# Minibinder mutations against RNA 2',3'-cyclic phosphodiesterase

The target is RNA 2',3'-cyclic phosphodiesterase from Pseudomonadota.

Target sequence: MESKEKETVLRLFFALWPNTVERTALAAWQPPLRESCGGRAMLPDTLHTTLVFVGNVAEHRLETLRLAAQEVSGRGFGLDLTEAHYWGHNHIVYAAPQTVPVQLADLVIDLEHSLRKHRFHFEQRPYKPHVTLLRNAQWSEASLPAMRTVRWRIEDFVLVHSLSDEQGARYEVLARFPLQGGD

Starting binder: GFDAERLKALFERKLGMNPEEAQELLDKVRERFAGEITEDEFENFMYGYFDYDDSDKNFDKRLDLIYELARQ

Here is the predicted structure of the unmutated complex.
């Protein structure tokens, strides 16, 4: 066994990653919501919906992680983000669909199963698809303003490396996993 | 294990939670972890609870401190 050096560890998650049009539409929600709730707007380049937070993964397991994700199959679908909400226990404002598409729920279930089959460990929690728009926000007594629906076409999912520096979070897309053509 | 009252106090002091929020989090930690908990397991749980994907060095430092002090 070679020396027991500190192996590089990557903080990883799987996500849906909006294209430029979808991202711009989501970012347009941030100013009026920030006016209502305060807080810090997430950088538009970081807007996403998480599928599975894997957490810290040793670099030598990255290829196995990619192969586990490649085993997942699914069809593309639409994800309409229609509602803005405040989430009190973590002080965020987020965009959410009124109804979770069955294809999205199935994708998460299948991805979690494949990751466990390949012996990855992560926190299991009830799946609540959303896009975090603001952090460190406050409850607003007034109703949140109505938002223009964001129609997001899901054609792949991504593996993301989560980094940080003094300026905040940074994300690096490491891999993309196409879904089959939709309907 | 960990001392429940000490852990709750650390949630209040280090995370700025009010007593009701801290109690809810404490209850979830106790429900999730019946035995020994690694630092990595605690970190992943806390990121999930707060819906964080971000790498946040300040939050990580607070979690590390909470983990260390709660075990004493």
């Amino acid at each position: 066994m070679e020396s027991k050096e500190k192996e590089t560890v990557l903080r990883l998650f799987f996500a849906l990653w909006p294209n430029t049009v979808e991202r711009t539409a989501l970012a347009a929600w941030q100013p009026p919501l920030r006016e209502s709730c305060g807080g810090r707007a997430m950088l538009p380049d970081t807007l996403h919906t998480t599928l599975v937070f894997v957490g810290n993964v040793a670099e030598h397991r990255l290829e196995t992680l990619r192969l586990a994700a490649q085993e997942v199959s699914g069809r593309g679908f639409g994800l309409d983000l229609t509602e803005a909400h405040y989430w009190g226990h973590n002080h965020i404002v987020y965009a959410a669909p009124q109804t979770v598409p069955v294809q999205l729920a199935d994708l998460v279930i299948d991805l979690e199963h494949s990751l466990r089959k390949h012996r990855f460990h992560f926190e299991q929690r009830p799946y609540k698809p959303h896009v975090t728009l603001l952090r460190n926000a406050q409850w607003s007594e007034a109703s949140l303003p109505a938002m223009r629906t964001v129609r997001w076409r899901i054609e792949d999912f991504v593996l993301v490396h989560s980094l940080s520096d003094e300026q905040g979070a940074r994300y690096e897309v490491l891999a993309r996993f196409p879904l089959q053509g939709g309907d | 294990g960990f001392d429940a009252e000490r852990l709750k106090a650390l949630f209040e002091r280090k995370l700025g939670m009010n007593p009701e929020e801290a109690q809810e989090l404490l209850d979830k930690v106790r429900e999730r972890f019946a035995g020994e908990i690694t630092e990595d397991e605690f970190e992943n749980f806390m990121y999930g609870y707060f819906d964080y994907d971000d790498s946040d060095k300040n939050f990580d430092k607070r979690l590390d401190l909470i983990y260390e002090l709660a075990r004493q």

All structures and binding effects here are model predictions, and experiments might show otherwise.

## p.Phe50Ile + p.Tyr52Ala + p.Ser55Phe

What happens when two aromatic rings go and another arrives? Predicted affinity falls sharply. In the starting binder, Phe50 of helix 3 meets target Asn90, while loop residues Tyr52 and Ser55 meet target Arg135 and Ser162–Ser164, respectively. The mutant cannot be placed reliably, leaving the cause open.

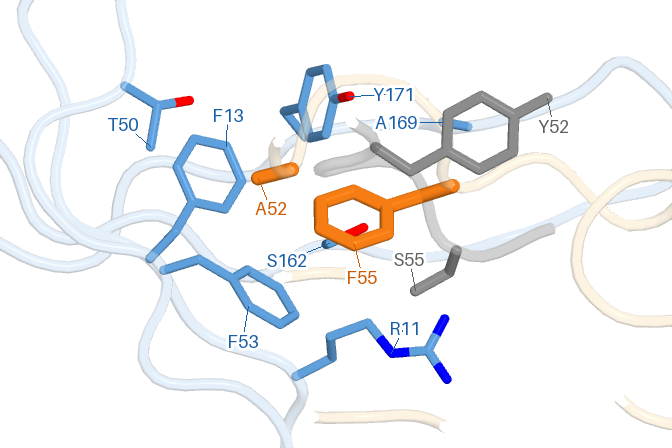
Binder p.Ser55Phe + p.Tyr52Ala near target Arg11, Phe53 and Ser162, with old side chains gray, new ones orange and target residues blue. Here and below, any dashes link polar atoms that lie close in one sampled model; a bond that most other predictions lack is treated as absent in the text.

## p.Phe45Val + p.Ser55Leu

How do two aliphatic replacements fare? They are predicted to impair binding. The binder gives up a helix 3 ring lying against target Glu123 and a loop hydroxyl beside target Ser162. Its new position is uncertain.

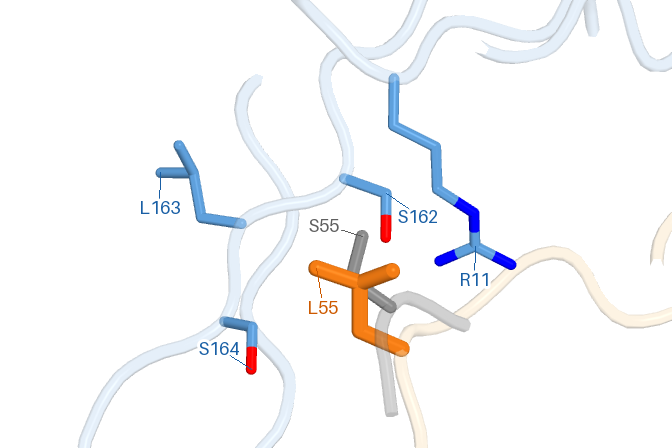
Binder p.Ser55Leu with target Arg11, Ser162, Leu163 and Ser164.

## p.Glu41Gln + p.Asn44Gln + p.Phe45Met + p.Phe50Leu

What does reworking helix 3 do? Predicted affinity falls steeply, with no dependable pose. Binder Glu41 and Asn44 only graze the target, so removing the rings beside target Glu123 and Asn90 may matter more.

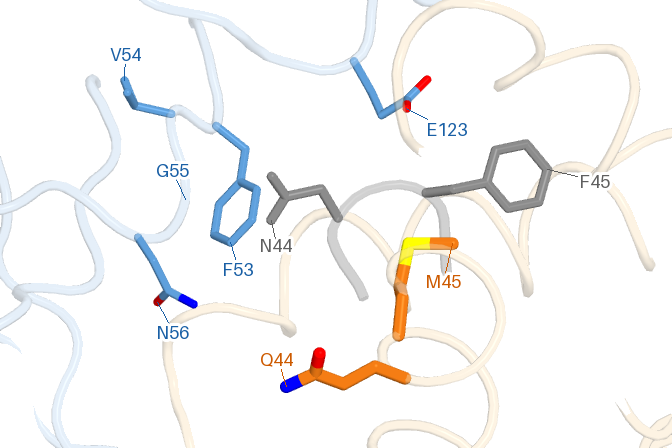
Binder p.Asn44Gln + p.Phe45Met, overlaid on the earlier pose, near target Phe53, Asn56 and Glu123.

## p.Glu41Arg + p.Glu43Trp

What if helix 3 trades away two acids? This is predicted to impair binding severely. Tryptophan cannot accept a hydrogen bond from target Asn56 as binder Glu43 can, but without a trustworthy pose that explanation is tentative.

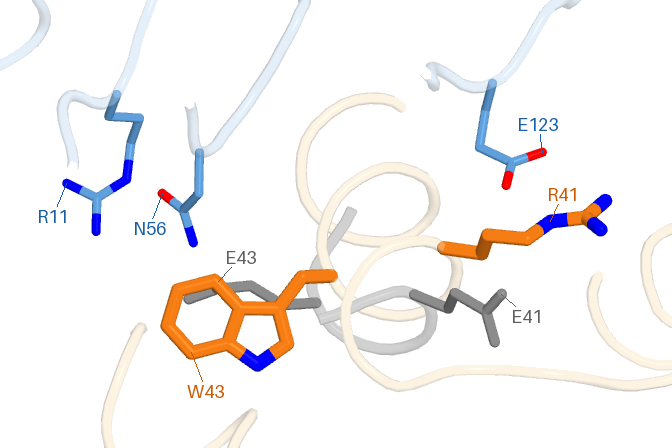
Binder p.Glu43Trp + p.Glu41Arg near target Arg11, Asn56 and Glu123.

## p.Tyr47Gln + p.Tyr52Glu

How do flexible polar side chains compare with tyrosines? Predicted affinity falls a long way. Binder Tyr47, in helix 3, hydrogen-bonds to target Arg11 and leans on target Phe53; binder Tyr52 meets target Arg135. Losing both broad rings may explain why no clear pose emerges.

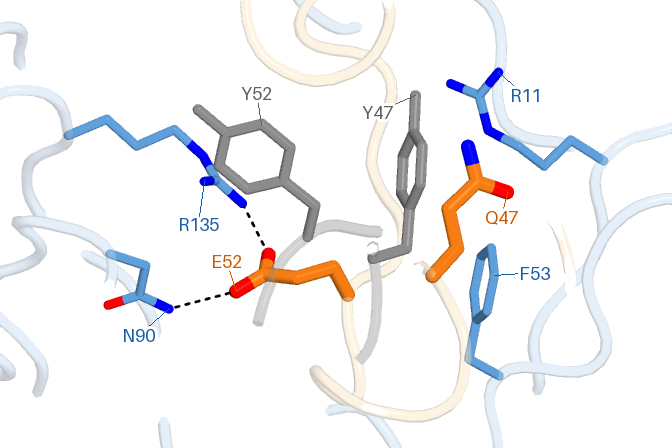
Binder p.Tyr47Gln + p.Tyr52Glu near target Arg11, Phe53 and Arg135.

## p.Glu43Met + p.Asp53Ser

What follows from neutralizing one helix acid and one loop acid? Predicted affinity falls. Binder Glu43 hydrogen-bonds to target Asn56, and binder Asp53 to target His48 and Thr50. The mutant's placement is too uncertain to tell which loss matters.

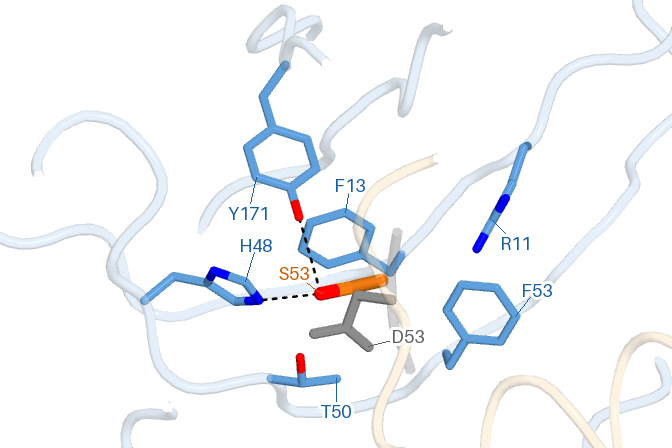
Binder p.Asp53Ser near target Phe13, His48 and Thr50.

## p.Asn44Leu + p.Asp53Thr

What do branched side chains bring to helix 3 and the loop? Predicted affinity rises, making this mutant the current lead. Binder Leu44 nestles against target Phe53 and Phe122, which asparagine at most brushed. Binder Thr53 gives up hydrogen bonds to target His48 and Thr50, but touches target Phe13 and Phe53 and bonds to target Tyr171.

Better nonpolar packing plausibly outweighs further losses: binder Asp40's bond to target Asn56 and binder Asp54's salt bridge to target Arg135.

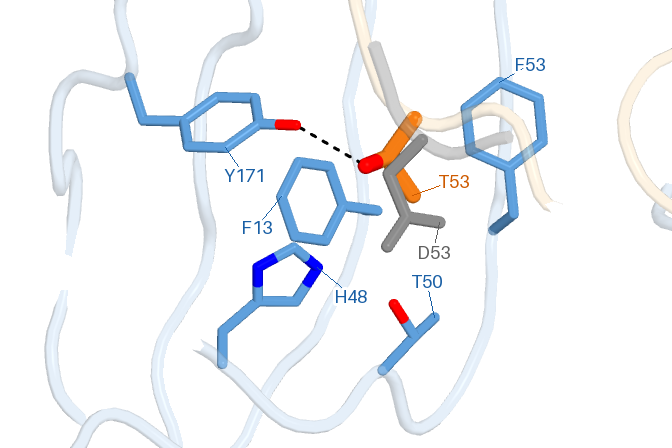
Binder p.Asp53Thr with target Phe13, His48, Thr50, Phe53 and Tyr171.

## p.Tyr49Leu + p.Thr53Asp

What if aspartate returns alongside a new leucine? The pair is predicted to impair binding greatly. In helix 3, Leu49 keeps a backbone bond to target His89 but loses tyrosine's packing there. Binder Asp53 leaves its aromatic neighbours for a salt bridge with target Arg135, and nearby loop contacts disappear, suggesting a displaced loop.

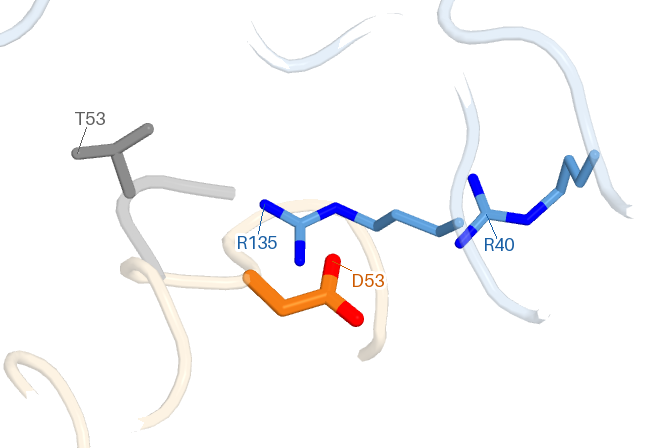
Binder p.Thr53Asp near target Arg40 and Arg135, with the old binder overlaid on the new pose.

## p.Glu43Asp + p.Tyr47Lys + p.Tyr52Met

How does a shorter acid fare with both tyrosines replaced? Predicted affinity falls markedly. Binder Lys47 puts positive charge beside target Arg11, probably causing repulsion where tyrosine made a hydrogen bond. Binder Met52 swaps contact with target Arg135 for a backbone bond to Arg11, while binder Asp43 makes no lasting contact.

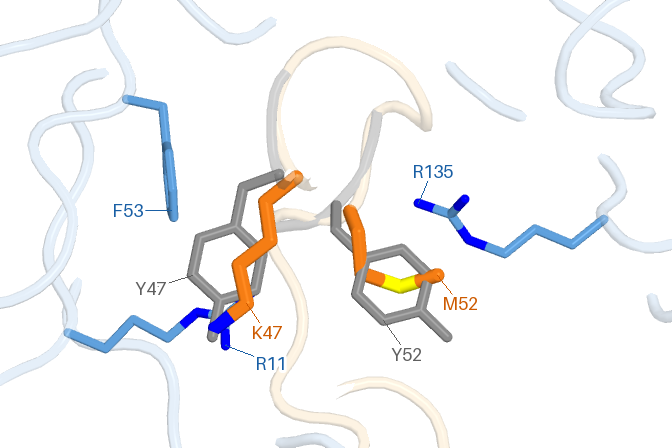
Binder p.Tyr47Lys + p.Tyr52Met with target Arg11, Phe53 and Arg135.

## p.Asp51Ser + p.Tyr52Glu + p.Ser55Tyr

What does shifting the loop's charge and ring do? It is predicted to impair binding heavily, and the pose becomes unreliable. Binder Asp51 hydrogen-bonds to target His130 and Thr132 and pairs with target Arg135. Short, neutral serine is unlikely to sustain that network, though the other mutations may contribute.

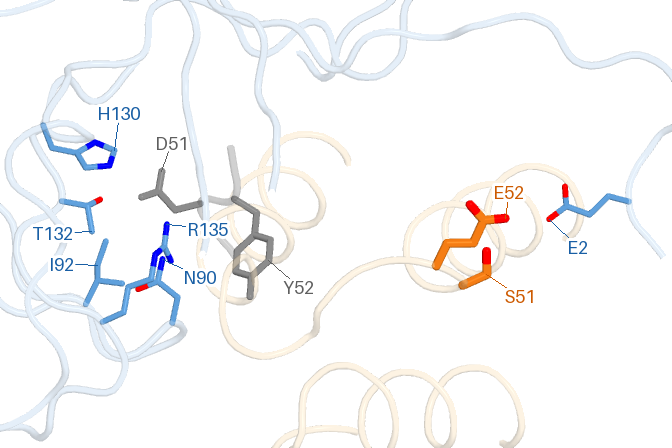
Binder p.Asp51Ser + p.Tyr52Glu, overlaid on the earlier pose, near target His130, Thr132 and Arg135.

## p.Lys14Glu + p.Ser55Val + p.Lys61Arg + p.Asp64Glu

What comes of one loop mutation and three in helices 1 and 4? They are predicted to improve binding and are carried forward. Binder Val55 keeps serine's backbone bond to target Ser162 and extends its packing to target Arg11 and Ser164. The others make no persistent target contact, so compact valine is the likeliest contributor, although it is not tested alone.

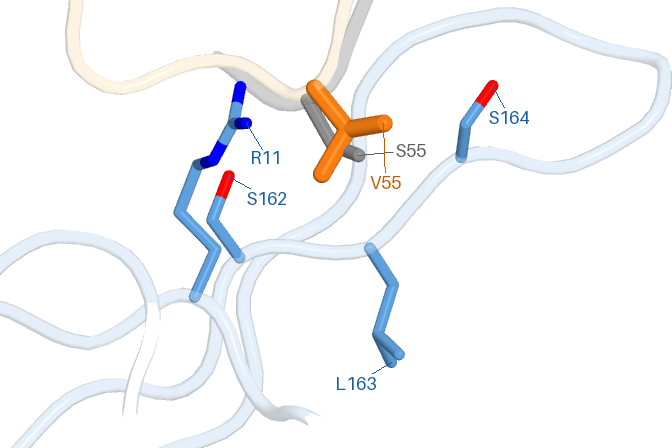
Binder p.Ser55Val with target Arg11, Ser162, Leu163 and Ser164.

## p.Leu44Asn + p.Gly48Val

What if nonpolar bulk moves one turn along helix 3? Predicted affinity is essentially unchanged, and the current lead stays. Binder Asn44 only skims the patch leucine covered, while binder Val48 reaches target Phe53, Glu123 and Arg125, where glycine offered little. Loss and gain may cancel.

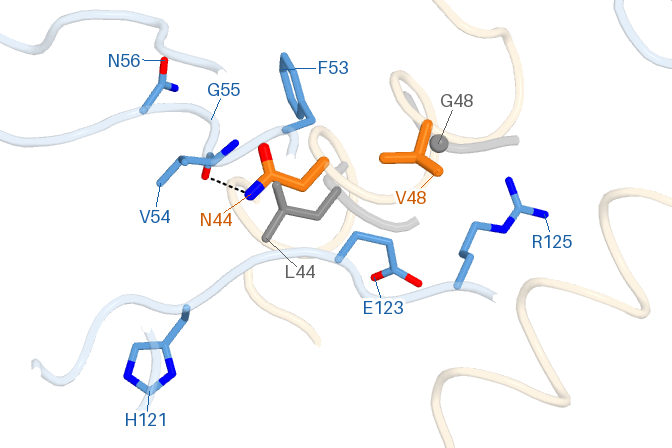
Binder p.Leu44Asn + p.Gly48Val near target Phe53, Glu123 and Arg125.

## p.Asp40Gln + p.Gly48Val + p.Tyr52Leu

How does that valine fare with different partners? Predicted affinity rises, and this mutant becomes the current lead. Binder Val48 rests against target Glu123 and Arg125, while binder Gln40 and the retained Leu44 newly meet target His121. This broader helix 3 contact may outweigh binder Leu52's lighter touch on target Arg135 and binder Val55's lost backbone bond.

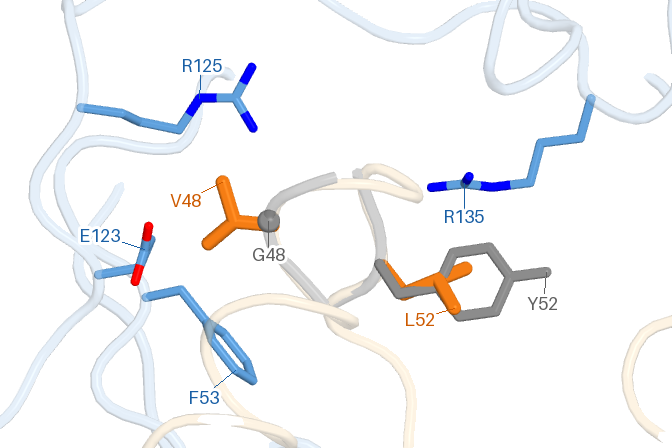
Binder p.Gly48Val + p.Tyr52Leu with target Phe53, Glu123, Arg125 and Arg135.

## p.Glu24Tyr + p.Gln40Leu + p.Asp51Trp

What happens when three polar residues turn more hydrophobic? Predicted affinity falls drastically, with no credible pose. Glu24 in helix 2 hardly reaches target His89, and binder Gln40 lies against target His121. The main suspect is binder Trp51, which cannot reproduce aspartate's salt bridge to target Arg135.

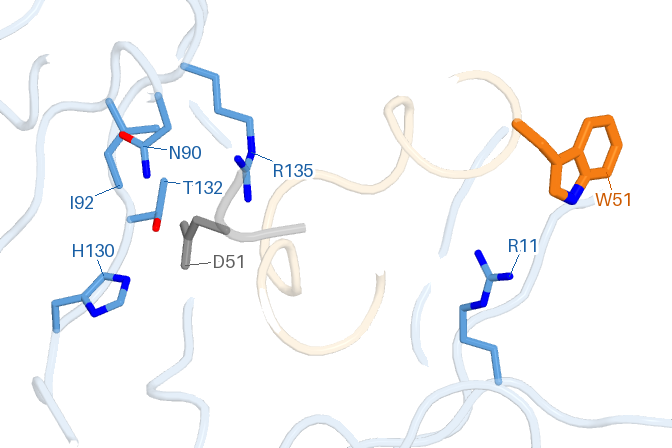
Binder p.Asp51Trp, overlaid on the earlier pose, near target His130, Thr132 and Arg135.

## p.Glu24Val + p.Leu44Pro + p.Phe45Tyr

How does a set that puts proline in helix 3 behave? It is predicted to impair binding substantially. Binder Pro44 largely abandons leucine's contacts with target Phe53, His121 and Phe122, and may distort the helix. Binder Tyr45 still meets target Glu123, while binder Val24 stays clear of the target.

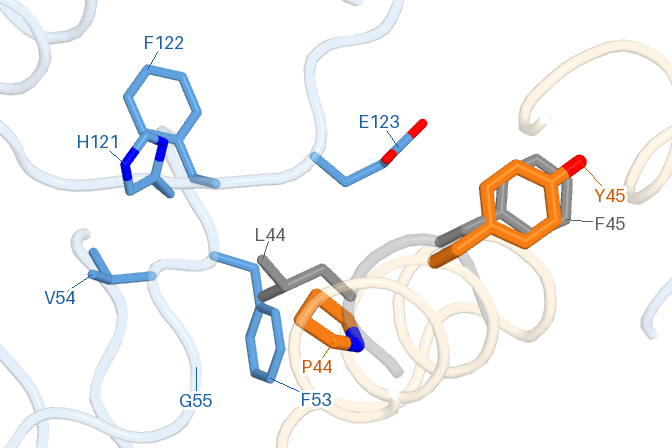
Binder p.Leu44Pro + p.Phe45Tyr near target Phe53, His121, Phe122 and Glu123.

## p.Gln40Asp + p.Leu44Asn + p.Val48Ala + p.Thr53Asp

What do three reversions and an alanine produce? Predicted affinity falls far below the current lead's. Binder Asp40 and Asp53 regain their original hydrogen bonds, and Ala48 keeps valine's partners. However, binder Asn44 loses leucine's packing, and binder Asp51 loses its links to target Thr132 and the Arg135 charge. The restored bonds apparently cannot compensate.

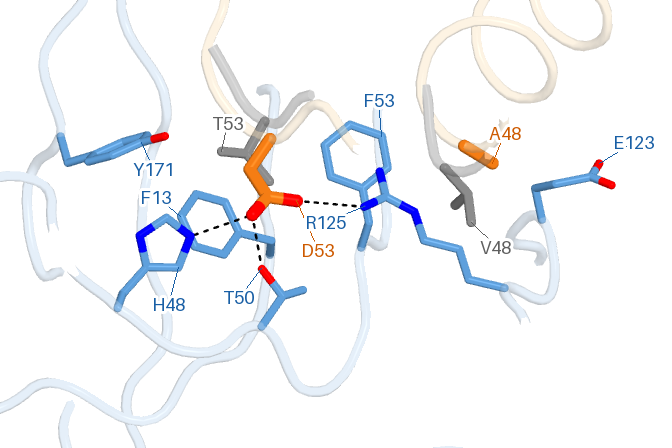
Binder p.Thr53Asp + p.Val48Ala near target His48, Thr50, Glu123 and Arg125.

## p.Phe45Tyr + p.Phe50Tyr + p.Leu52Ala + p.Val55Pro

What about two helix hydroxyls and a remodelled loop? They are predicted to impair binding profoundly. Proline may constrain the loop where binder Val55 meets target Arg11 and Ser162–Ser164, but the pose is too doubtful to separate the four effects.

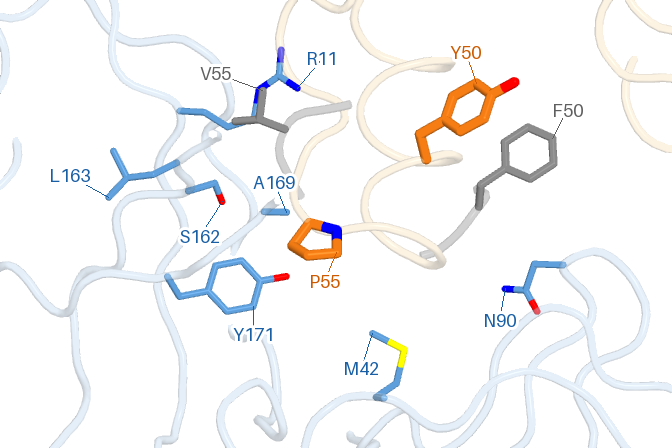
Binder p.Val55Pro + p.Phe50Tyr, overlaid on the earlier pose, near target Arg11, Asn90 and Ser162.

## p.Gln40Glu + p.Thr53Ser + p.Val55Pro + p.Lys57Arg

How does loop proline fare among three conservative mutations? Predicted affinity falls sharply. Binder Ser53 loses threonine's contacts with target Phe53 and Tyr171, and binder Glu40 lets go of target His121. Binder Pro55 keeps most of valine's neighbours and Arg57, in helix 4, makes no stable contact, so the first two losses may matter more.

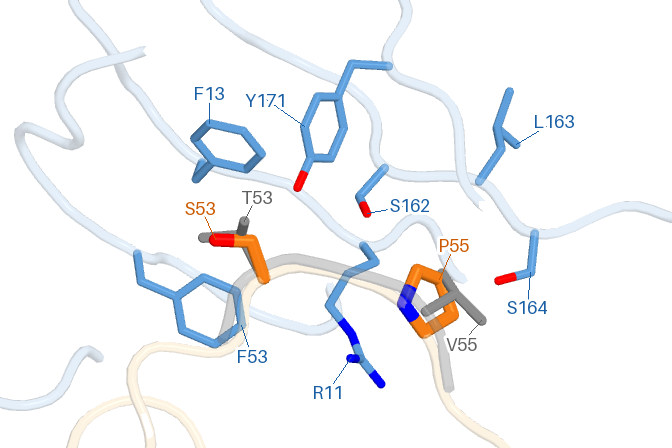
Binder p.Thr53Ser + p.Val55Pro near target Phe13, Phe53, Ser162 and Tyr171.

## What this target wants from a binder

The best design combines p.Lys14Glu + p.Asp40Gln + p.Asn44Leu + p.Gly48Val + p.Tyr52Leu + p.Asp53Thr + p.Ser55Val + p.Lys61Arg + p.Asp64Glu. Its predicted affinity is far above the starting binder's, and its interface is confidently modelled.

Final binder: GFDAERLKALFERELGMNPEEAQELLDKVRERFAGEITEQEFELFMYVYFDLTDVDKNFDRRLELIYELARQ

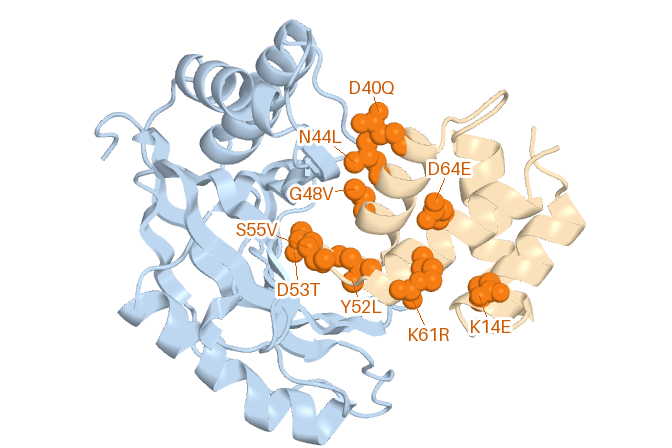
The final complex, with the target pale blue, the binder pale orange and side chains differing from the start as orange spheres.

Binder helix 3 and the following loop carry the interface. Mutations always came in groups, so individual preferences are inferences.

Along the helix, the predictions favor nonpolar Leu44 against target Phe53 and Phe122, Val48 against target Glu123 and Arg125, and neutral Gln40 beside target His121. They also favor keeping the binder's rings at 45, 47, 49 and 50.

In the loop, they favor acidic Asp51 for target His130, Thr132 and Arg135. Binder Thr53 offers both a methyl and a hydroxyl to the aromatic site formed by target Phe13, Phe53 and Tyr171, and compact Val55 suits target Ser162–Ser164. Binder position 52 tolerates leucine.

The predictions argue against positive charge at binder position 47, replacing Asp51, proline at 44 or 55, and large side chains at 55.